# A minibinder against the ascorbate-specific IIB component of a bacterial PTS

The target is the ascorbate-specific IIB component of a phosphotransferase system from Bacillota, possibly one domain of a longer protein: MMKKGLVVCRTGMGSSMMLCIKLNSVIEKNHFPLELEHDVLSGVGMHRPDVVIIMNDLAEEFEGKDVYVIGIKDIMDTKYMEQELRKFFEKCGEKLIK

The binder is a minibinder of 79 residues, and this is the starting design: SSRRRLERQADIVADFFRRYGVPVRKERDTYYFEFDDGLRVRLEIKNGRMIFRTENGYILTAEYDEKTKRFRPVEARKQ

In silico complex, binder last:
């Protein structure tokens, strides 16, 4: 039941790496079955993620897309990251039950 | 030189981390980061790549893209 996540940042390597590092810490602490990859926006089409995780400045780029999206407002708010990931897994669990 | 350019790009990434309150120390070719939860992270530039290694076992890799003059993320994995 390992899920694939894609972290996308607009242009900055710093934000992409920071977000991955923070998210990986949340994943480890909570034992979430999620593996992350990261890319810039122009590289998104090369991936098939179960969830896309972005800073909120990219939210409009994913409007109307048929993919689960988590928007992060504060890259240092790991409690929010945990809550959003739990929502994602709860939705996956409902899907798997059906 | 291409090495000096790559080092400047790593400095830019380190400055981003500093702006978010992550202490950064540089020794020779390696940057050391300590996050507020105690997680230690290393950044090296090796063979044209920026490689982050975290104490919780992750490797995050980026390569320099000559067209954009920026590093592009290419790998994230757990050992």
């Amino acid at each position: 039941m390992m899920k694939k996540g894609l972290v996308v940042c607009r242009t900055g390597m710093g934000s992409s790496m920071m977000l991955c590092i923070k998210l990986n810490s949340v994943i480890e602490k909570n034992h979430f079955p999620l593996e992350l990859e990261h890319d810039v926006l122009s590289g998104v089409g090369m991936h098939r993620p179960d969830v896309v995780i972005i800073m909120n400045d990219l939210a409009e780029e994913f409007e109307g897309k048929d993919v689960y999206v988590i928007g992060i407002k504060d890259i240092m708010d790991t409690k929010y990251m945990e809550q959003e990931l739990r929502k994602f897994f709860e939705k996956c669990g409902e899907k798997l039950i059906k | 030189s291409s090495r000096r350019r790559l080092e400047r790009q790593a400095d830019i990434v380190a400055d981003f981390f500093r702006r978010y309150g992550v202490p950064v120390r540089k020794e020779r070719d390696t940057y050391y980061f300590e996050f507020d939860d105690g997680l230690r992270v290393r950044l090296e530039i090796k063979n044209g790549r920026m490689i982050f290694r975290t104490e919780n076992g992750y490797i995050l890799t980026a390569e320099y893209d000559e067209k954009t003059k920026r590093f592009r993320p290419v790998e994230a994995r757990k050992q």

Everything I show you about structure and binding is computed; none of it has been measured at the bench.

Let's look at the site. On the target, the centre is a helix running from G14 to E28, with M17, M18, C20 and I21 offering greasy surface and K22 and E28 offering charge. Beside it lie the loop residues T11 and G12, a strand from L36 to V40, and a second loop with I75 and M76.

The starting binder meets this with its first helix, where V13, F16, F17 and Y20 sit against the target's helix and its neighbouring loops. Its strands add F35, V41, M50, F52, Y58, L60, A62, F71 and P73. At the edges, three binder residues make salt bridges: D36 with K22, R72 with D39, and K78 with E28.

Each mutant carries two swaps made in the reference, meaning the best design so far. If a mutant is predicted to bind better, it becomes the reference; otherwise the reference stays. Try guessing from each pair of swaps before you read on.

## 1. Positions 52 and 58

It seems that F to I at position 52 with Y to K at position 58, placed in the reference, is unfavorable to predicted binding, by a plain margin. Both residues sit on the binder's strands. I52 still packs on the target's M17, as F52 does. Y58 packs on N24 and E28 and hydrogen-bonds to E28, whereas K58 holds no steady contact, even with an acidic residue nearby. The likely loss is the tyrosine's contact area, but the whole pose shifts too, so the blame can't be divided. The reference stays.

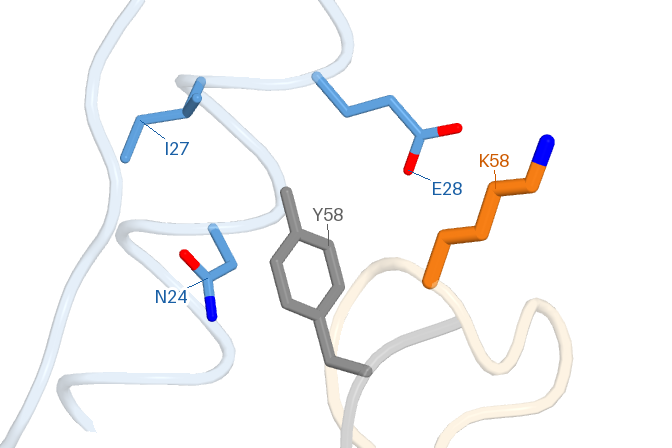
Close-up of Y to K at position 58, with the old side chain in gray, the new one in orange and target residues N24, I27 and E28 in blue. Throughout, dashed lines are the polar contacts of just the one model drawn; a bond that most other predictions lack is treated as absent in the text.

## 2. Positions 17 and 58

It is F to Y at position 17 and Y to W at position 58 whose consequences we look at here: predicted binding worsens by a wide margin. On the binder's helix, F17 lies against G14, M17, M18 and I21 of the target. Y17 keeps only M18 from that set and turns up against I75 and M76 instead. W58 keeps the old contacts with N24 and E28. The pose moves, and F16 loses G14, S15 and M18. Perhaps the added hydroxyl sits poorly in such a greasy spot. The reference is unchanged.

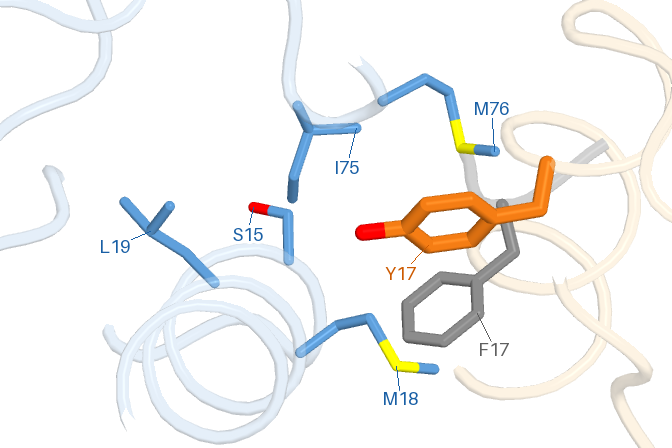
Close-up of F to Y at position 17, the old binder laid onto the new pose, with target residues S15, M18, L19, I75 and M76.

## 3. Positions 37 and 52

Take D to E at position 37 with F to M at position 52. Expected affinity for the target, against the reference: lower, plainly so. In its loop, D37 only grazes the target's S25, while E37 reaches a salt bridge with K29. On the strand, M52 keeps M17 and adds I21. Both swaps therefore gain contacts locally, and the contacts at these two positions don't explain the result. Elsewhere, M50 loses M13, and Y58 loses its packing and hydrogen bond with E28. We go on with the same reference.

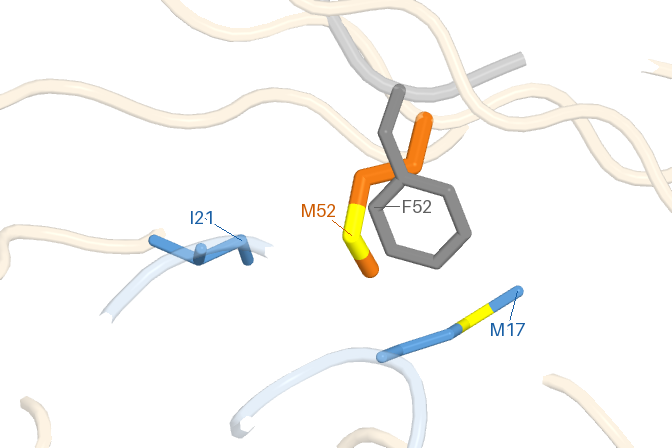
Close-up of F to M at position 52, with target residues M17 and I21.

## 4. Positions 13 and 70

It seems that V to N at position 13 with R to L at position 70, put into the reference, is strongly unfavorable to binding, as modelled. V13, on the helix, packs on the target's M13 and G14; N13 keeps M13 alone. On the last strand, R70 has no steady contact, and L70 gains one with T11. A polar asparagine is probably a poor match for the methionine it faces, though the pair is never separated. F17 also loses G14. The reference holds its place.

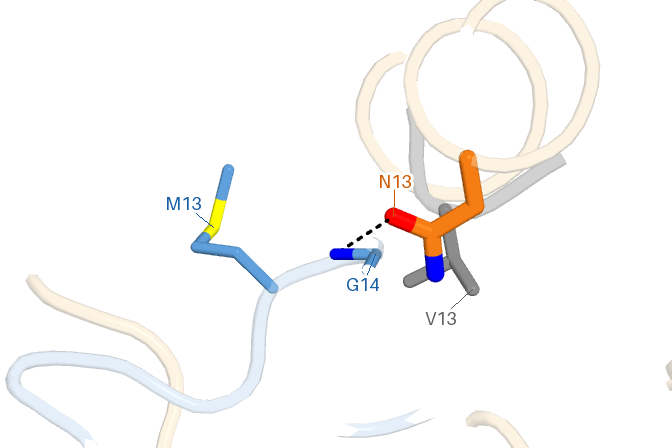
Close-up of V to N at position 13, with target residues M13 and G14.

## 5. Positions 52 and 73

It is F to I at position 52 and P to L at position 73 that we follow now: computed binding worsens by a large margin. In the reference, F52 packs on the target's M17, and P73, on the last strand, packs on M13, H38 and D39. For the mutant, the model can't settle on a trustworthy pose, so there are no new contacts to read. I52 also appears in the first mutant, where it keeps M17 and the loss is smaller. That hints at trouble from L73, but no more than hints. The reference remains.

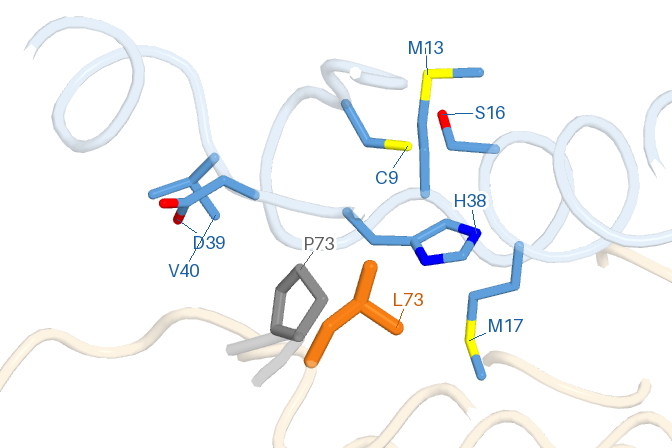
Close-up of P to L at position 73, with target residues C9, M13, S16, M17, H38, D39 and V40.

## 6. Positions 17 and 71

Next, F to L at position 17 with F to W at position 71. Predicted affinity relative to the reference: much lower. F17 is the helix residue spread over G14, M17, M18 and I21 of the target; F71, on the last strand, packs on M13. Again no reliable pose emerges, so the new contacts are unknown. Leucine is greasy but smaller than phenylalanine and not aromatic, which may leave the helix surface less well covered. W71 could equally be at fault. Nothing is carried forward.

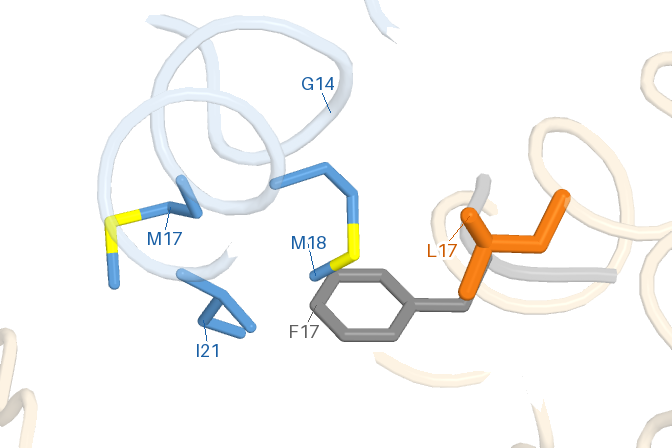
Close-up of F to L at position 17, with target residues G14, M17, M18 and I21.

## 7. Positions 16 and 78

It seems that F to Y at position 16 with K to L at position 78, in the reference, is very unfavorable to predicted binding. F16 packs on the target's G14, S15 and M18, and Y16 keeps only S15. At the far edge, L78 still packs on E28 but can't form the salt bridge that K78 makes, since it has no charge. The pose shifts as well: F17 loses G14 and I21, and Y20 loses M18. Either swap could be behind that. The reference stands.

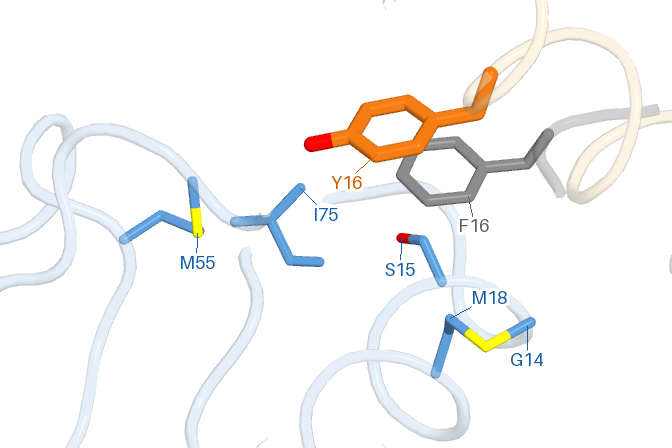
Close-up of F to Y at position 16, with target residues G14, S15, M18, M55 and I75.

## 8. Positions 35 and 62

It is F to L at position 35 and A to L at position 62 whose effect we read here: binding is predicted to worsen greatly. F35, on a strand, packs on the target's M18, I21 and K22, and the smaller L35 only brushes I21. L62 goes the other way, keeping A62's contact with M13 and adding M17 and H38. So one position loses contact and the other gains it. The lost aromatic surface at 35 is a reasonable suspect, but the pairing leaves it unproven. We keep the reference.

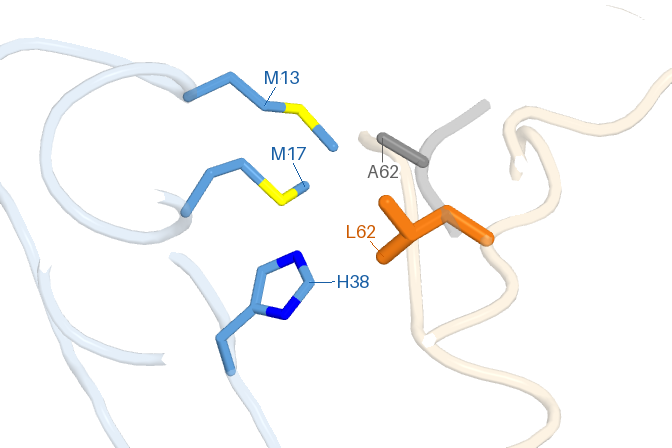
Close-up of A to L at position 62, with target residues M13, M17 and H38.

## 9. Positions 62 and 76

Now A to Y at position 62 with A to M at position 76. Modelled affinity against the reference: higher, by a plain margin. Y62 gives up the target's M13, packs on M17 and H38, and hydrogen-bonds to H38. On the last strand, A76 barely meets L36, E37 and H38, while M76 packs on all three and on C20. Two small side chains become larger ones that fill more of the interface, which probably helps. We can't say which swap does more. This mutant is the new reference, carrying Y62 and M76.

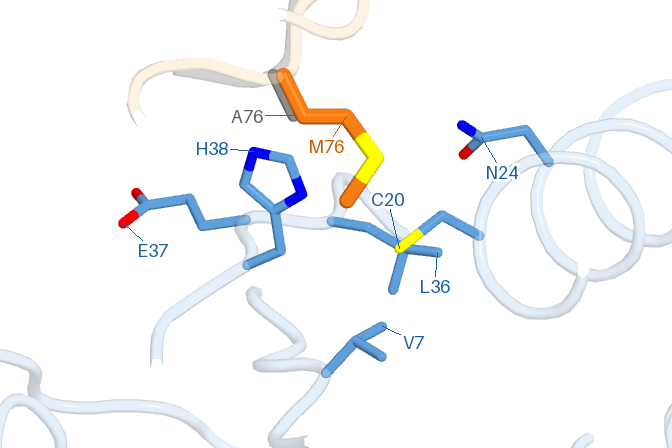
Close-up of A to M at position 76, with target residues V7, C20, N24, L36, E37 and H38.

## 10. Positions 62 and 76

It seems that Y to R at position 62 with M to A at position 76, placed in the new reference, is strongly unfavorable to expected binding. R62 keeps M17, H38 and the hydrogen bond to H38, and adds the target's M13. A76 falls back to a light touch on L36 and E37, losing C20 and H38. The shrunken side chain at 76 is an easy suspect, yet R62 brings a positive charge as well, and the two arrive together. The reference keeps Y62 and M76.

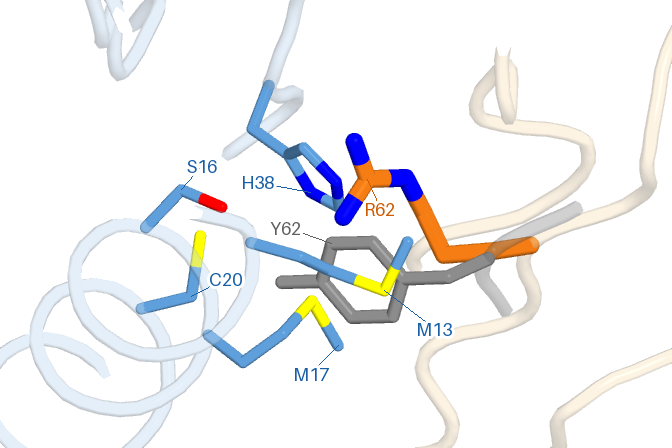
Close-up of Y to R at position 62, with target residues M13, S16, M17, C20 and H38.

## 11. Positions 56 and 62

It is N to Y at position 56 and Y to L at position 62 under study here: predicted binding worsens by a wide margin. In its loop, N56 packs on the target's E28. Y56 looks richer, packing on N24, S25 and E28 and hydrogen-bonding to the backbone of I21 and S25. L62 keeps M17 but loses H38 altogether, having no polar group to bond with it. F17 also loses M17. More contact at 56 clearly doesn't rescue the pair. The reference is as before.

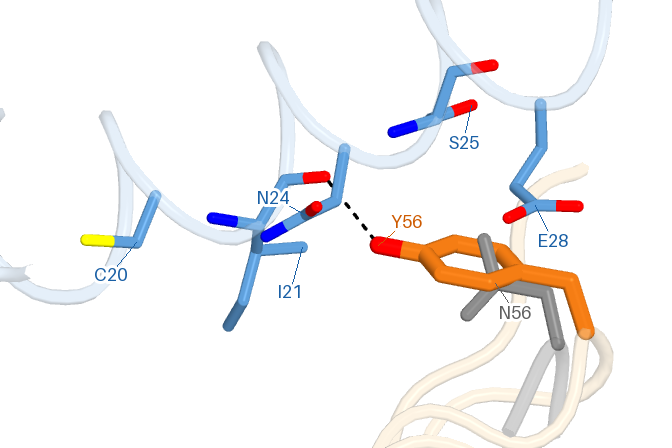
Close-up of N to Y at position 56, with target residues C20, I21, N24, S25 and E28.

## 12. Positions 58 and 62

Here we have Y to F at position 58 with Y to R at position 62. Computed affinity compared with the reference: far lower. F58 keeps the target's N24 and gains I21, but loses E28, including the hydrogen bond. R62 packs on M17 and H38 and hydrogen-bonds to S16, H38 and the backbone of G12. On paper, that is a better-connected residue than Y62, so the contacts at 62 don't account for the drop. Both tyrosines stay in the reference.

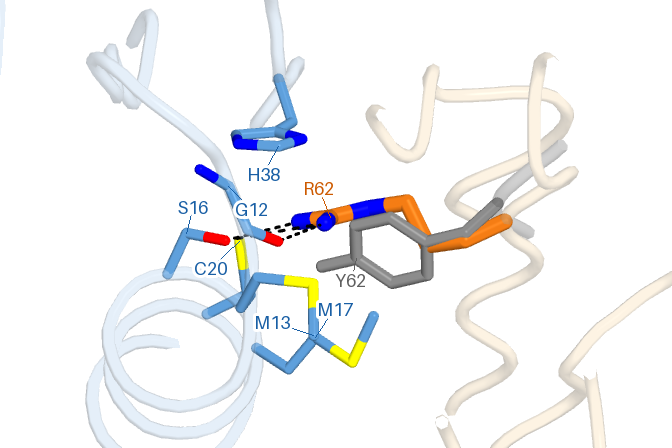
Close-up of Y to R at position 62, with target residues G12, M13, S16, M17, C20 and H38.

## 13. Positions 56 and 60

It seems that N to D at position 56 with L to V at position 60, in the reference, is highly unfavorable to binding, by prediction. N56 packs on the target's E28 from its loop, and L60 packs on C20 from its strand. No dependable pose comes back, so what replaces those contacts is unknown. One plausible factor is charge, since D56 would put a negative group near the negative E28. V60 is also smaller than leucine, and nothing separates the two. The reference doesn't move.

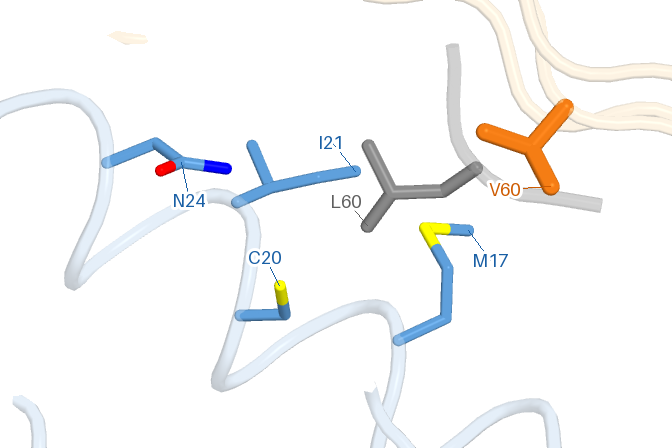
Close-up of L to V at position 60, with target residues M17, C20, I21 and N24.

## 14. Positions 37 and 58

It is D to E at position 37 and Y to F at position 58 that we test: binding worsens plainly in the prediction. In this reference, D37 hydrogen-bonds to the target's S25 and both packs on and bridges to K29. E37 keeps only the salt bridge. F58 keeps N24 and loses E28. The charge at 37 is the same, so the longer side chain may simply fit the loop less well. F16 also drops I75. The reference continues.

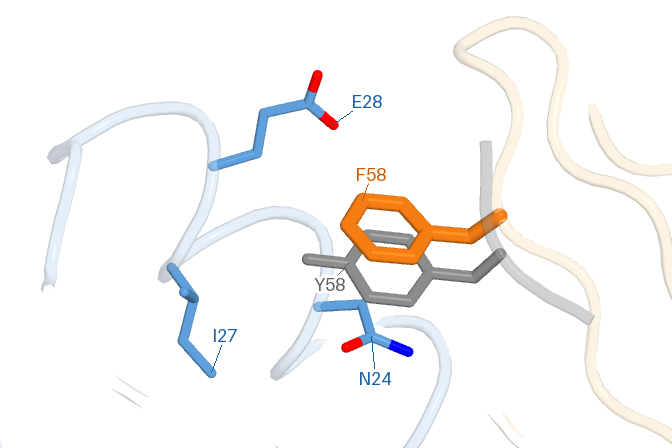
Close-up of Y to F at position 58, with target residues N24, I27 and E28.

## 15. Positions 50 and 78

Consider M to R at position 50 with K to R at position 78. Expected affinity versus the reference: much lower. R50 packs on the target's M17, just as M50 does. R78 keeps the salt bridge with E28 and packs on it too. Locally, then, nothing is lost. The damage shows elsewhere: F17 loses M17, D37 stops packing on K29, and N56 lets go of E28. A charged arginine beside a methionine may be uncomfortable, but the contacts don't prove it. The reference is retained.

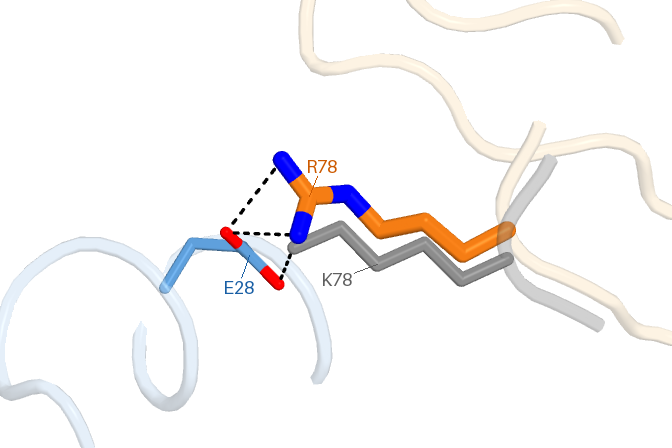
Close-up of K to R at position 78, with target residue E28.

## 16. Positions 16 and 70

It seems that F to D at position 16 with R to K at position 70, set in the reference, is very unfavorable to modelled binding. F16 packs on the target's G14, S15, M18 and I75. D16 trades all that packing for hydrogen bonds to S15, side chain and backbone. K70 loses T11 and only skims S42. The pose shifts, and F17 loses M17 and I21. A small charged group is a likely poor substitute for a large aromatic here. We stay with the reference.

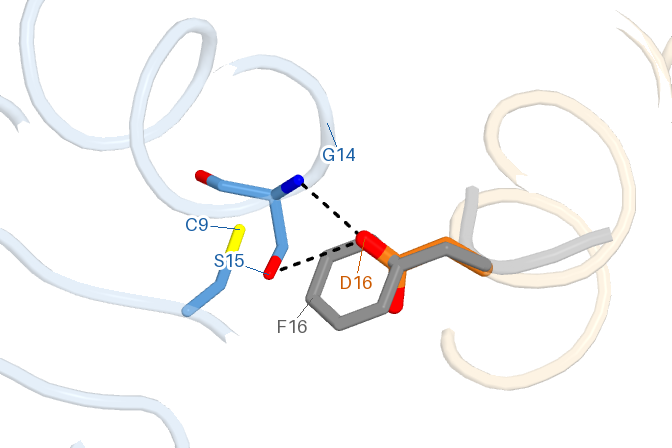
Close-up of F to D at position 16, the old binder laid onto the new pose, with target residues C9, G14 and S15.

## 17. Positions 20 and 58

It is Y to M at position 20 and Y to L at position 58 that we examine: predicted binding improves, by a plain margin. On the helix, M20 touches the same target residues as Y20, namely M18, I75 and M76. L58 gives up E28 and its hydrogen bond, keeps N24 and packs on I21. Next door, N56 now hydrogen-bonds to N24 and S25. Flexible, greasy side chains may suit these surfaces, but the gain belongs to the pair. This mutant becomes the reference, with M20 and L58 joining Y62 and M76.

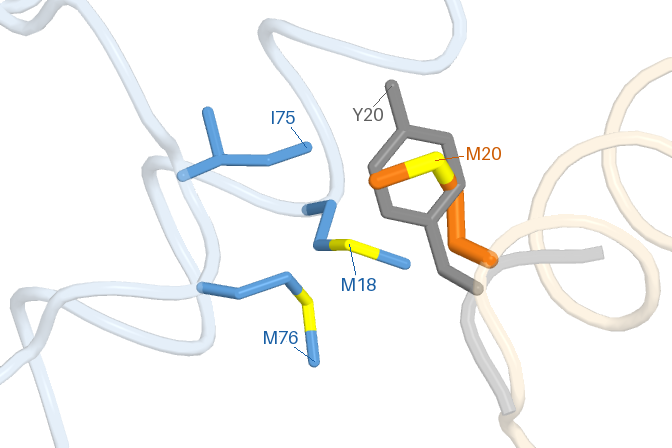
Close-up of Y to M at position 20, with target residues M18, I75 and M76.

## 18. Positions 50 and 70

Now M to H at position 50 with R to E at position 70. Predicted affinity measured against the reference: lower, by a plain margin. M50 barely meets the target's M17, and H50 packs on M13 instead. R70 packs on T11, while E70 finds nothing steady. Small losses follow, with F16 and M20 both leaving I75 and F52 leaving I21. Losing the arginine's reach at 70 may contribute, though H50 can't be ruled out. No change to the reference.

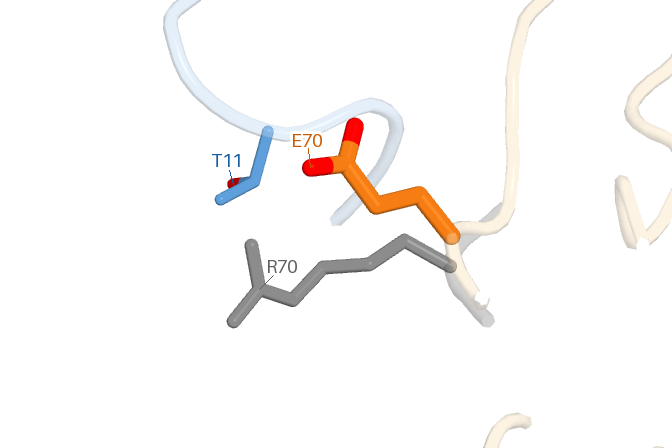
Close-up of R to E at position 70, with target residue T11.

## 19. Positions 36 and 70

It seems that D to K at position 36 with R to E at position 70, in the reference, is strongly unfavorable to computed binding. D36, in its loop, makes a salt bridge with the target's K22. K36 has no steady contact, as expected when two positive charges face each other. E70 again loses T11. The drop is larger than in the previous mutant, which also has E70, so K36 is a fair suspect, though not an isolated one. The reference stays as it is.

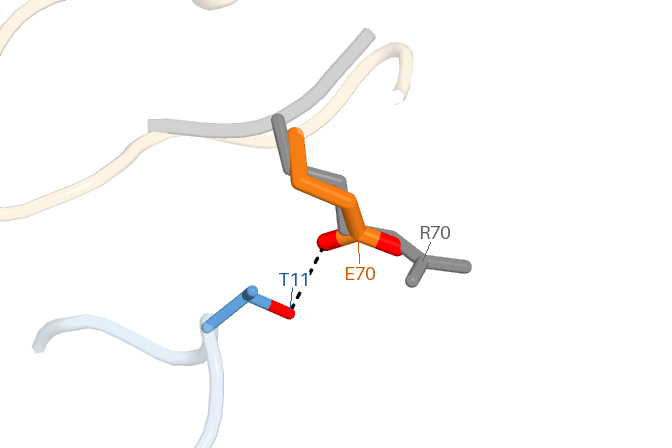
Close-up of R to E at position 70, with target residue T11.

## The final design

The best design overall is the mutant from section 17. It differs from the start at four positions, M20, L58, Y62 and M76, and its predicted binding is far better than the starting design's: SSRRRLERQADIVADFFRRMGVPVRKERDTYYFEFDDGLRVRLEIKNGRMIFRTENGLILTYEYDEKTKRFRPVEMRKQ

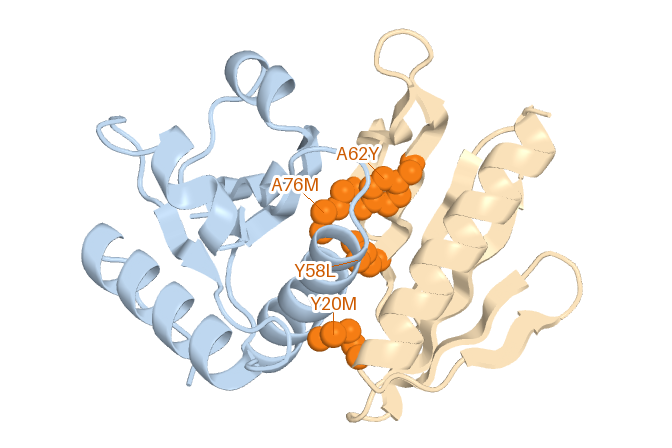
The whole final complex, with the target in pale blue, the binder in pale orange, and the side chains that differ from the start as orange spheres.

## What this target wants from a binder

The predictions favor a greasy, largely aromatic core against the target's helix. F16 and F17 carry much of it. Tyrosine and aspartate at 16, and tyrosine and leucine at 17, all come with large predicted losses, so phenylalanine looks like the safe choice at both. V13, F35 and L60 also look worth keeping, though each is tried only once, and with a partner. At 52, isoleucine and methionine keep M17 and still don't help.

Around that core, the predictions favor methionine at 20, facing M18, I75 and M76, and methionine at 76, reaching C20 and the strand from L36 to H38. Position 62 favors tyrosine, which combines an aromatic ring with a hydrogen bond to H38; leucine and arginine there appear only in losing pairs. Position 58 favors leucine against I21 and N24, even without the bond to E28.

At the rim, charge should complement the target: an acid at 36 for K22, and a lysine at 78 for E28. Aspartate at 37 and arginine at 70 also look preferable to what replaces them.

What to avoid is polar or charged groups in the greasy centre, smaller side chains where an aromatic covers the helix, and matching charges at the rim. Be wary, too, of counting contacts, because several losing mutants gain them. And since every mutant carries two swaps, treat each single-position lesson as a lead to test, not a settled rule.